Biochemist: The target is an SCP2 domain-containing protein from Actinomycetes.

Target sequence: MFTVVFMSSEHVSRMNNLLGSSPDVREACAALDRDYTIAYELHDGPDGGTVHWVLAFDRGTGARFSLEPVRTADLTYVGDWAAAIRTARAARAGEVTGADAFELRGDPSVPDRIADAYRTAQRVATIESELPSC

Starting binder sequence: SPLERLYRQLLRLLRENGASASAIRMLRDWYRDQREIRRERGLPDDYYDQWTWPPVVMVLVIIRRRRRRRRRQ

Folding the sequences together gives this model.
């Protein structure tokens, strides 16, 4: 079994298969007060373009990842692609780095508002991934 | 373990920067869940997944915003 590359099309597909087949995830999302979307905008990606990583919590359909940009998200983390991946590598090794790697756009209360749905999605769709080269 | 080191550093940074009880609770719950999932599935200590990164990013953003406010006082 090949390990998927973090933020690749295959990564998103496998995550969405697990999330989409989970009644627990749908139930947790149905309990939200509304739909929520969290996005990452990571500039200067592998092809020079912006990499998008979007996580949607929909009251009717559950949780879903997407690589397509959204017009508006409730919360967007904005940063540089290479810096973001370096932050992830450090975190895997148990280190916190990149204090200036991200800026926040939108409503910072979103993580708290979706906490239960997020935790349910995490339990369902945990997939080992390989960090891309940068 | 790398997970425990990460958690302790994130928690320390939240406390040093006056983070809300809610933020600290979310981090603690995340850490507990990660330990449980890794134990249940036999994952290694240096396991990385898509769910590890968002809490790290959240904490870094909180810290950056609070440090910028302190500098402007």
């Amino acid at each position: 079994m090949f390990t998927v590359v973090f933020m690749s099309s295959e990564h998103v597909s496998r995550m969405n298969n697990l999330l989409g087949s989970s009644p627990d995830v749908r139930e947790a999302c149905a309990a939200l007060d509304r739909d929520y979307t969290i996005a990452y905008e990571l500039h200067d990606g592998p092809d020079g373009g912006t990499v998008h990583w979007v996580l949607a919590f929909d009251r009717g359909t559950g949780a879903r990842f997407s690589l397509e940009p959204v017009r508006t998200a409730d919360l967007t983390y904005v940063g540089d692609w290479a810096a973001a991946i370096r932050t992830a590598r450090a975190a895997r090794a148990g280190e916190v780095t990149g204090a200036d790697a991200f800026e926040l756009r939108g409503d910072p209360s979103v993580p708290d508002r979706i906490a239960d749905a997020y935790r349910t999605a995490q339990r369902v769709a945990t997939i080992e991934s390989e960090l891309p080269s940068c | 373990s790398p997970l425990e080191r990460l958690y302790r550093q994130l928690l320390r940074l939240l406390r040093e920067n006056g983070a809300s009880a809610s933020a600290i609770r979310m981090l603690r719950d995340w850490y507990r869940d990660q330990r449980e999932i890794r134990r249940e599935r036999g994952l290694p200590d240096d396991y990385y997944d898509q769910w590890t990164w968002p809490p790290v990013v959240m904490v870094l953003v909180i810290i950056r915003r609070r440090r910028r406010r302190r500098r402007r006082q």

Structural biologist: Every structure and outcome here is predicted, not measured.

Biochemist: True or false: changing the binder's Ser22 to Lys, Asp49 to Thr, Gln50 to Val and Trp51 to Asp strengthens binding.

Structural biologist: False; predicted binding is essentially unchanged, so the starting design stays. Position 51 trades the target's Phe65, Tyr118, Ala121 and Gln122 for Phe6, and position 50 moves from its His11, Met15 and Trp53 to Thr126. The contacts don't explain why losing so much packing is tolerated.

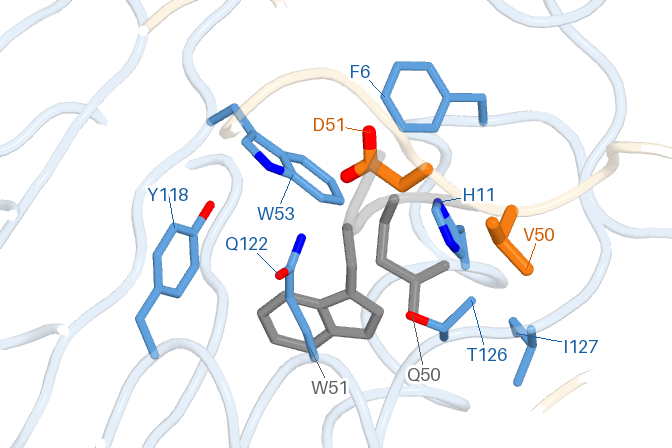
Trp51 to Asp and Gln50 to Val near target Phe6, Tyr118 and Thr126, with old side chains gray, new ones orange and target residues blue. Only one of the repeated predictions is pictured each time, with dashes for its possible hydrogen bonds; only those that persist from model to model count as bonds in the text.

Biochemist: Is it correct that Met26 to Lys, Asp49 to Glu, Val57 to Met and Arg67 to Gly together outperform the start?

Structural biologist: Incorrect; they are predicted to underperform. Lys26 gains a salt bridge to target Asp112 but leaves Pro111. Val57 touches the target's Tyr40, Tyr77 and Phe102, whereas methionine keeps only Tyr77. Lost nonpolar packing may matter, though no replacement is isolated.

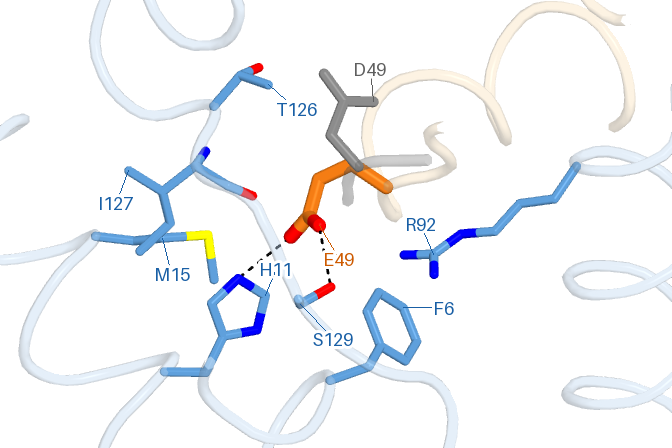
Asp49 to Glu near target Phe6, His11 and Thr126.

Biochemist: Is Tyr47 to Glu, in the binder's loop, an improvement?

Structural biologist: No, a predicted step backward. Tyrosine lies against target Thr126 and Glu128 and hydrogen-bonds to the Ile127 backbone. Glutamate pairs with target Arg92 but brings negative charge beside Glu128, and that repulsion, plus the missing ring, probably outweighs the gain.

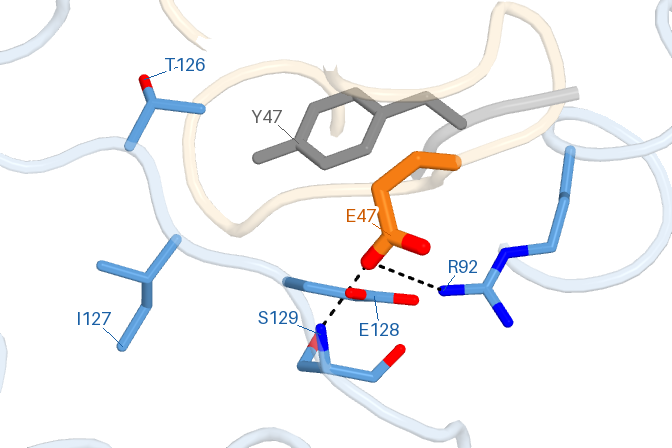
Tyr47 to Glu near target Arg92, Thr126 and Glu128.

Biochemist: Up, down or flat: how does Asp33 to Gly affect binding?

Structural biologist: Flat in the prediction, and not kept. The binder's second helix loses a salt bridge to target Arg119, which suggests that this pairing is dispensable.

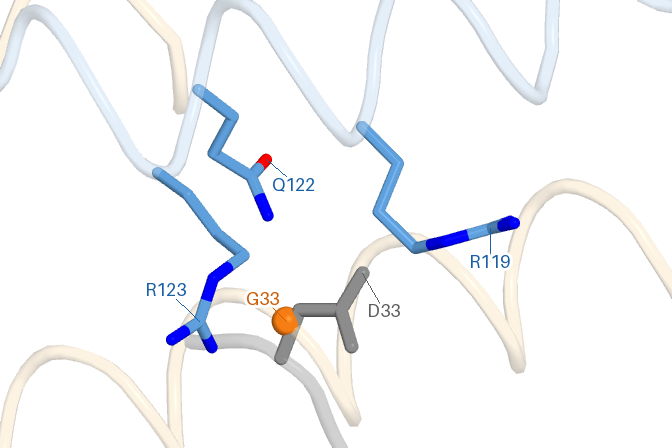
Asp33 to Gly near target Arg119, Gln122 and Arg123.

Biochemist: True or false: Arg5 to Glu, Leu10 to Phe, Leu13 to Ala and Leu43 to Phe strengthen binding.

Structural biologist: False; modelled binding weakens. In the first helix, Glu5 loses arginine's hydrogen bond to the target's Ala93 backbone, and Ala13 no longer reaches its Val96, though Phe10 still does. The loop's Phe43 gains packing on target Ile127 and Glu128, apparently without compensating.

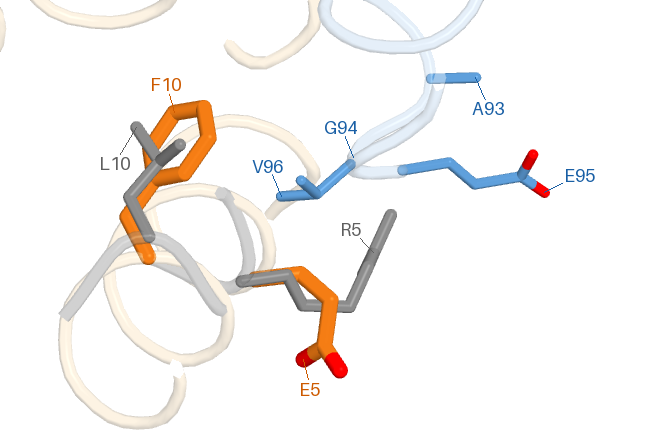
Arg5 to Glu and Leu10 to Phe near target Ala93, Gly94 and Val96.

Biochemist: Is it correct that Leu6 to Arg outperforms the best design so far?

Structural biologist: Incorrect; it is predicted to do far worse. Like leucine, arginine touches target Ala91 and Gly94, but the binder shifts, and its Gln9 and Ser22 lose hydrogen bonds. A long, charged side chain seems ill suited to this patch of small, nonpolar residues.

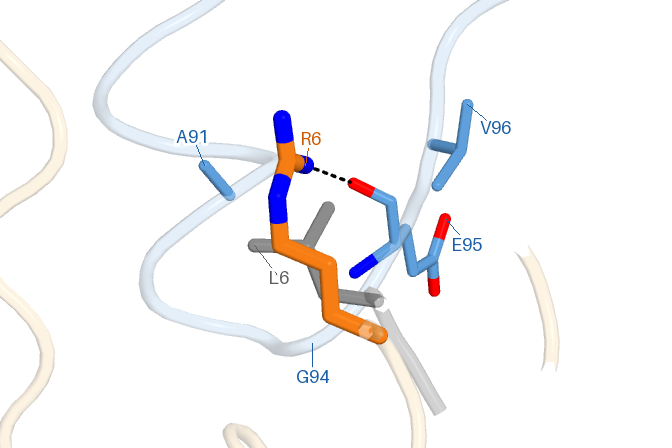
Leu6 to Arg near target Ala91 and Gly94.

Biochemist: Is Leu6 to Ala an improvement?

Structural biologist: No, a computed step backward, though smaller than with arginine. Alanine loses target Ala91 and only grazes Gly94 and Val96. Together, the two replacements suggest that this position needs nonpolar bulk.

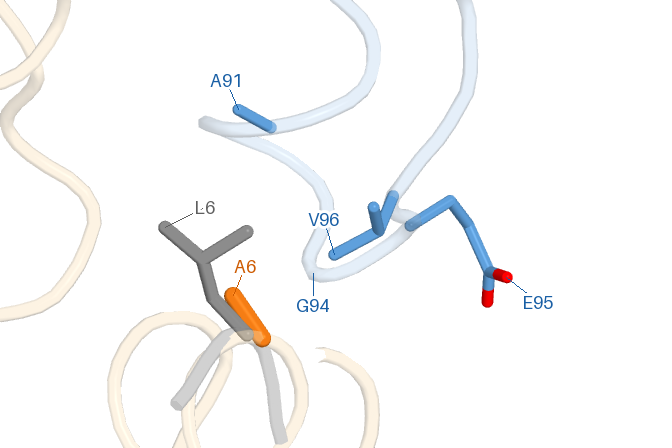
Leu6 to Ala near target Ala91, Gly94 and Val96.

Biochemist: Up, down or flat for Leu13 to Trp, Arg41 to Ser, Tyr47 to Asn and Asp49 to Tyr?

Structural biologist: Down, by prediction. The binder shifts, Trp13 misses target Val96, and Ser41 loses the hydrogen bond to the target's Arg123 backbone. Asn47 gives up tyrosine's packing and hydrogen bond. That fits a role for the ring, but the causes can't be separated.

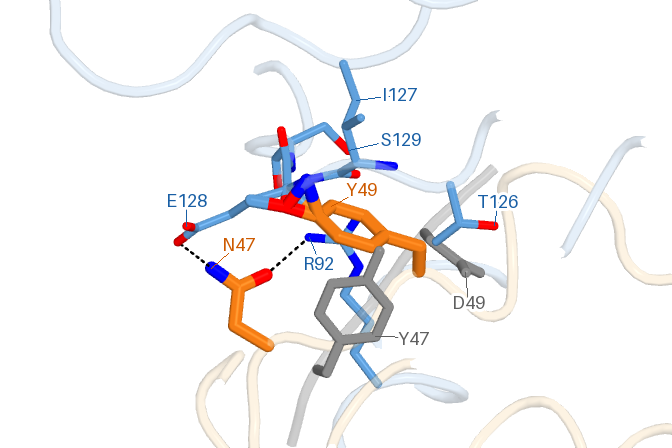
Asp49 to Tyr and Tyr47 to Asn near target Arg92, Thr126 and Glu128.

Biochemist: True or false: changing the binder's Trp53 to Phe strengthens binding.

Structural biologist: True, predicted binding improves greatly, making this the best design so far. From the third helix, phenylalanine occupies the same largely hydrophobic pocket, lined by target Phe6, Met7, Tyr40, Ala84, Ala88 and Phe102, dropping only Leu42. The smaller ring may fit with less strain, though such similar contacts don't explain so large a gain.

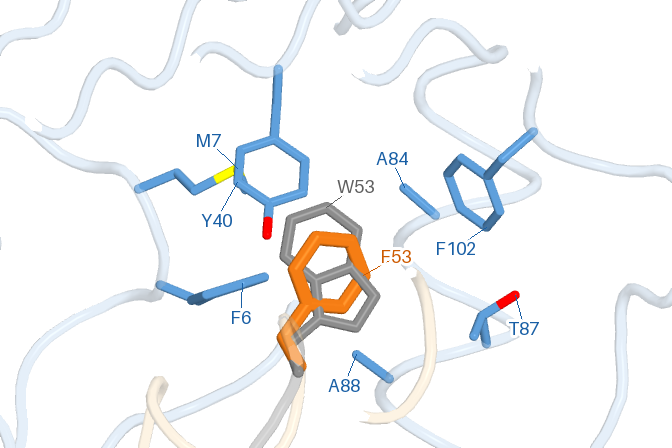
Binder Trp53 to Phe among target Phe6, Met7, Tyr40 and Phe102.

Biochemist: With Phe53 carried forward, is it correct that adding Arg64 to Lys does better?

Structural biologist: Incorrect; predicted performance is on par, so arginine stays. Lysine preserves the salt bridge to target Glu103 and the hydrogen bonds to the Asp100 and Phe102 backbones. Either positive side chain seems to serve this third-helix position.

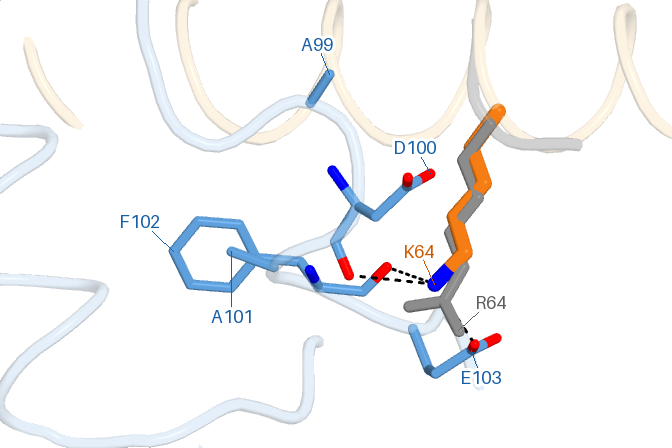
Arg64 to Lys near target Asp100, Phe102 and Glu103.

Biochemist: Is Gln9 to Lys an improvement?

Structural biologist: No, it's modelled as on par and isn't kept. The first helix exchanges hydrogen bonds to the target's Gly94 and Val96 backbones for a salt bridge to Glu95, apparently an even trade.

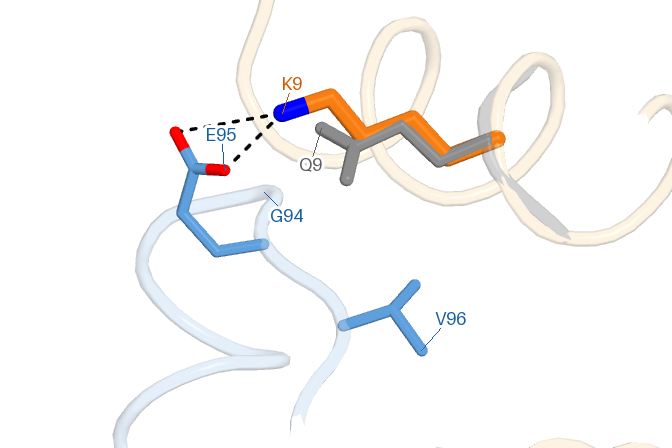
Gln9 to Lys near target Gly94, Glu95 and Val96.

Biochemist: Up, down or flat for Pro2 to Asn?

Structural biologist: Flat, as computed, so proline stays. At the binder's tip, both residues rest against target Ala93. Asparagine adds a hydrogen bond to the target's Arg92 backbone, which may merely replace one to water.

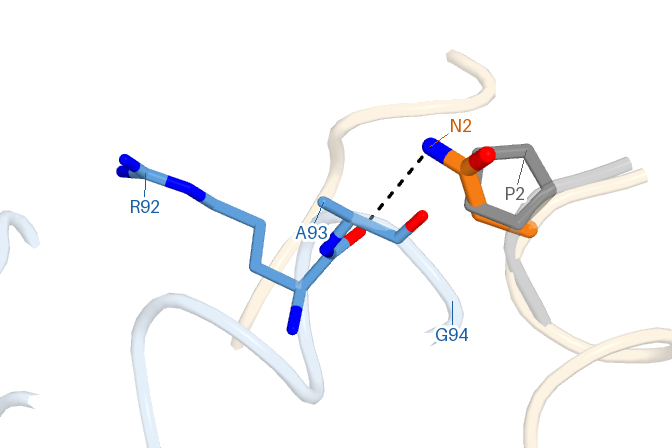
Pro2 to Asn near target Arg92 and Ala93.

Biochemist: True or false: Phe53 to Gln, Val56 to Leu, Val61 to Phe and Arg67 to Gln strengthen binding.

Structural biologist: False; predicted binding gets much weaker. The binder moves, and none of the new residues holds a lasting contact. Position 53 leaves its pocket, and position 61 leaves target Tyr77, Phe102 and Leu104. Polar glutamine in a greasy site and crowding at 61 are both plausible causes.

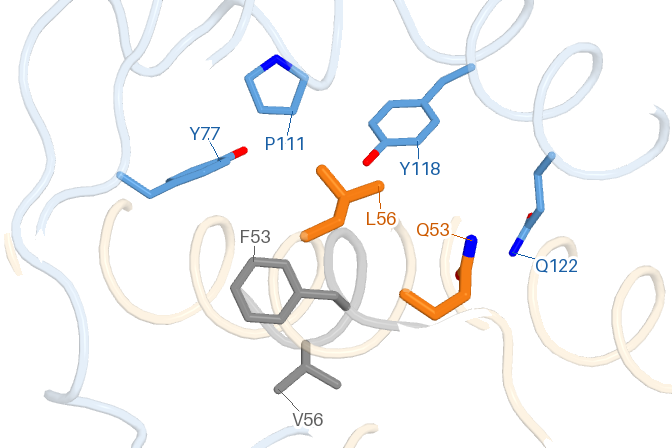
Phe53 to Gln and Val56 to Leu, with the old binder laid onto the new pose, near target Tyr77, Pro111 and Tyr118.

Biochemist: Is it correct that Arg5 to Asn, Leu6 to Arg, Leu13 to Met and Ile37 to Phe outperform the best design so far?

Structural biologist: Incorrect; the prediction is far worse. The old residues touch the target between Ala91 and Val96 and at Gln122 and Arg123. The new binder can't be placed reliably, so its contacts are unknown. Arg6 is a suspect, given its effect alone.

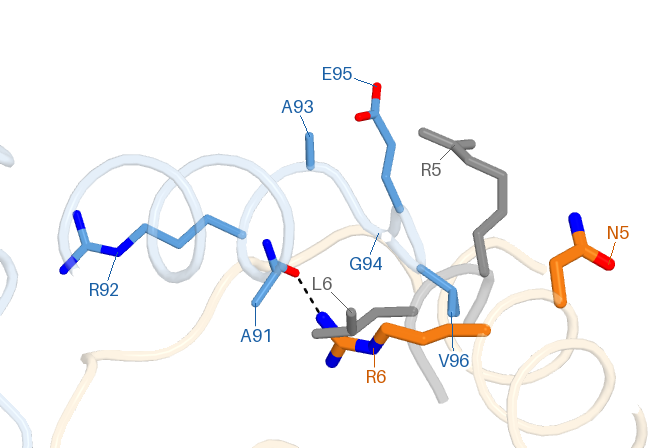
Leu6 to Arg and Arg5 to Asn with target Ala91, Ala93 and Gly94.

Biochemist: Is the design with Pro2 to Val, Arg5 to Ser, Pro54 to Val and Arg64 to Tyr an improvement?

Structural biologist: No, it's expected to be a step backward. Tyr64 still touches target Asp100 but loses the backbone hydrogen bonds and the salt bridge to Glu103. The binder's Phe53 also loses target Phe102. The missing charge may contribute, though it isn't isolated.

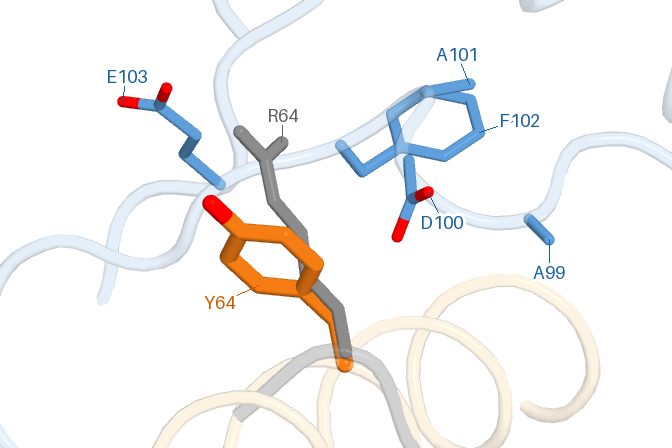
Arg64 to Tyr near target Asp100, Phe102 and Glu103.

Biochemist: Up, down or flat for Tyr47 to Asp?

Structural biologist: Sharply down in the prediction. Tyrosine lies along target Thr126, Ile127 and Glu128, whereas aspartate finds no stable partner. As with glutamate, an acid seems a poor substitute for a ring beside the target's negative Glu128.

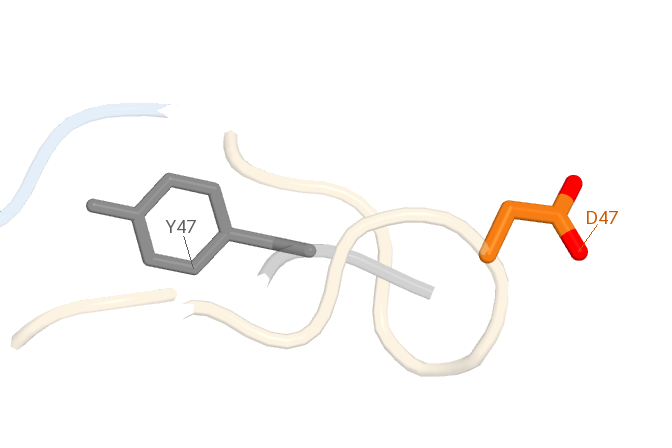
Tyr47 to Asp, with the old binder laid onto the new pose and no target residue close enough to draw.

Biochemist: True or false: Arg5 to Ser, Trp30 to Tyr, Gln50 to Val and Arg64 to Tyr strengthen binding.

Structural biologist: False; computed binding is much weaker. Tyr30 loses the hydrogen bond to target Gln122. Val50 keeps the target's Phe6 and His11 but not its Met15, Trp53 or Phe65, and Tyr64 again lacks the salt bridge. These losses may add up, although Val50 is tolerated in the first design.

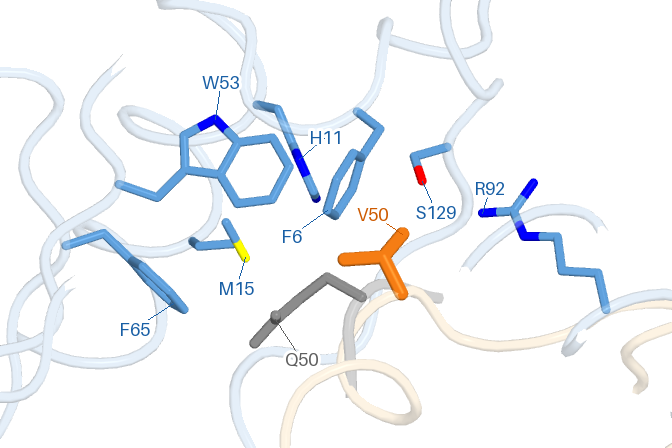
Gln50 to Val near target Phe6, His11, Met15 and Trp53.

Biochemist: Is it correct that Leu10 to Tyr, Asp29 to Ala, Tyr48 to Phe and Arg64 to Ala outperform the best design so far?

Structural biologist: Incorrect; they are predicted to fall far short. Ala29 cannot form aspartate's salt bridge to target Arg119, and Ala64 lets go of the target. The loop's Phe48 adds packing on target Phe6 and Ala88, so the lost charge pairs look the likelier cause.

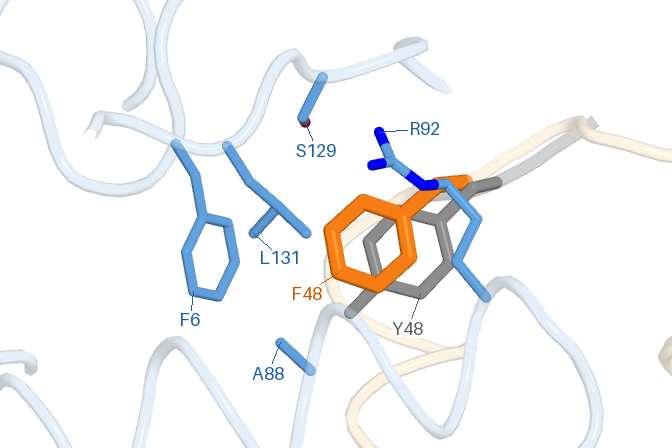
Tyr48 to Phe near target Phe6, Ala88 and Leu131.

Biochemist: Is the design with Arg41 to Gln, Tyr48 to Phe, Pro54 to Gln and Arg64 to Lys an improvement?

Structural biologist: Yes, a predicted improvement, and all four are kept. Gln41 loses the target's Arg123 backbone but still hydrogen-bonds to Thr126. Phe48 again adds target Phe6 and Ala88, perhaps suiting them better without the hydroxyl. Gln54 retains proline's packing on target Tyr40 and Tyr118 and adds a hydrogen bond to Tyr118, while Lys64 preserves the salt bridge. No single replacement can take the credit.

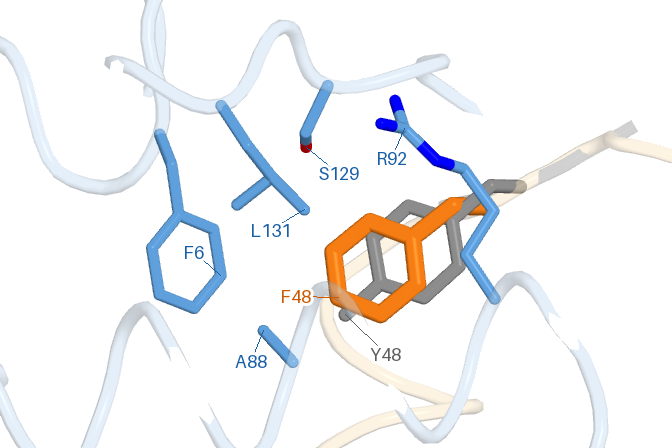
Tyr48 to Phe among target Phe6, Ala88, Arg92, Ser129 and Leu131.

Biochemist: Which design is best overall?

Structural biologist: That one, which is predicted to bind far better than the start. It carries Arg41 to Gln, Tyr48 to Phe, Trp53 to Phe, Pro54 to Gln and Arg64 to Lys.

Final sequence: SPLERLYRQLLRLLRENGASASAIRMLRDWYRDQREIRREQGLPDDYFDQWTFQPVVMVLVIIKRRRRRRRRQ

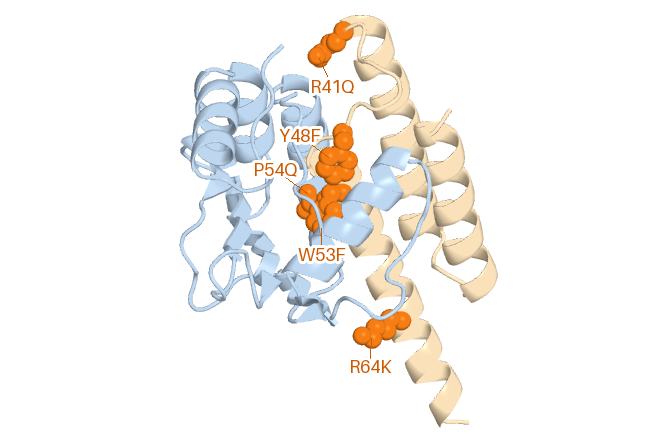
The final complex, with the target pale blue, the binder pale orange and side chains that differ from the start as orange spheres.

Biochemist: What does this target want from a binder?

Structural biologist: The predictions favor a third helix that fits the target's hydrophobic surface. The clearest preference is phenylalanine over tryptophan at binder position 53. The best design also keeps valines at 57 and 61 against target Tyr77 and Phe102, and a positive charge at 64, where lysine and arginine both pair with target Glu103. Designs that enlarge those valines, put glutamine at 53 or remove that charge fare worse, though always with other replacements present.

Elsewhere, the predictions favor leucine at 6 against target Ala91 and Gly94, and tyrosine at 47 beside target Glu128. They argue against arginine or alanine at 6 and acids at 47. The binder's Gln41, Phe48 and Gln54 are supported only as a group. A new salt bridge at 9 or hydrogen bond at 2 brings no predicted gain, and losing the salt bridge at 33 costs little, so well-fitted packing looks more valuable here than extra polar contacts.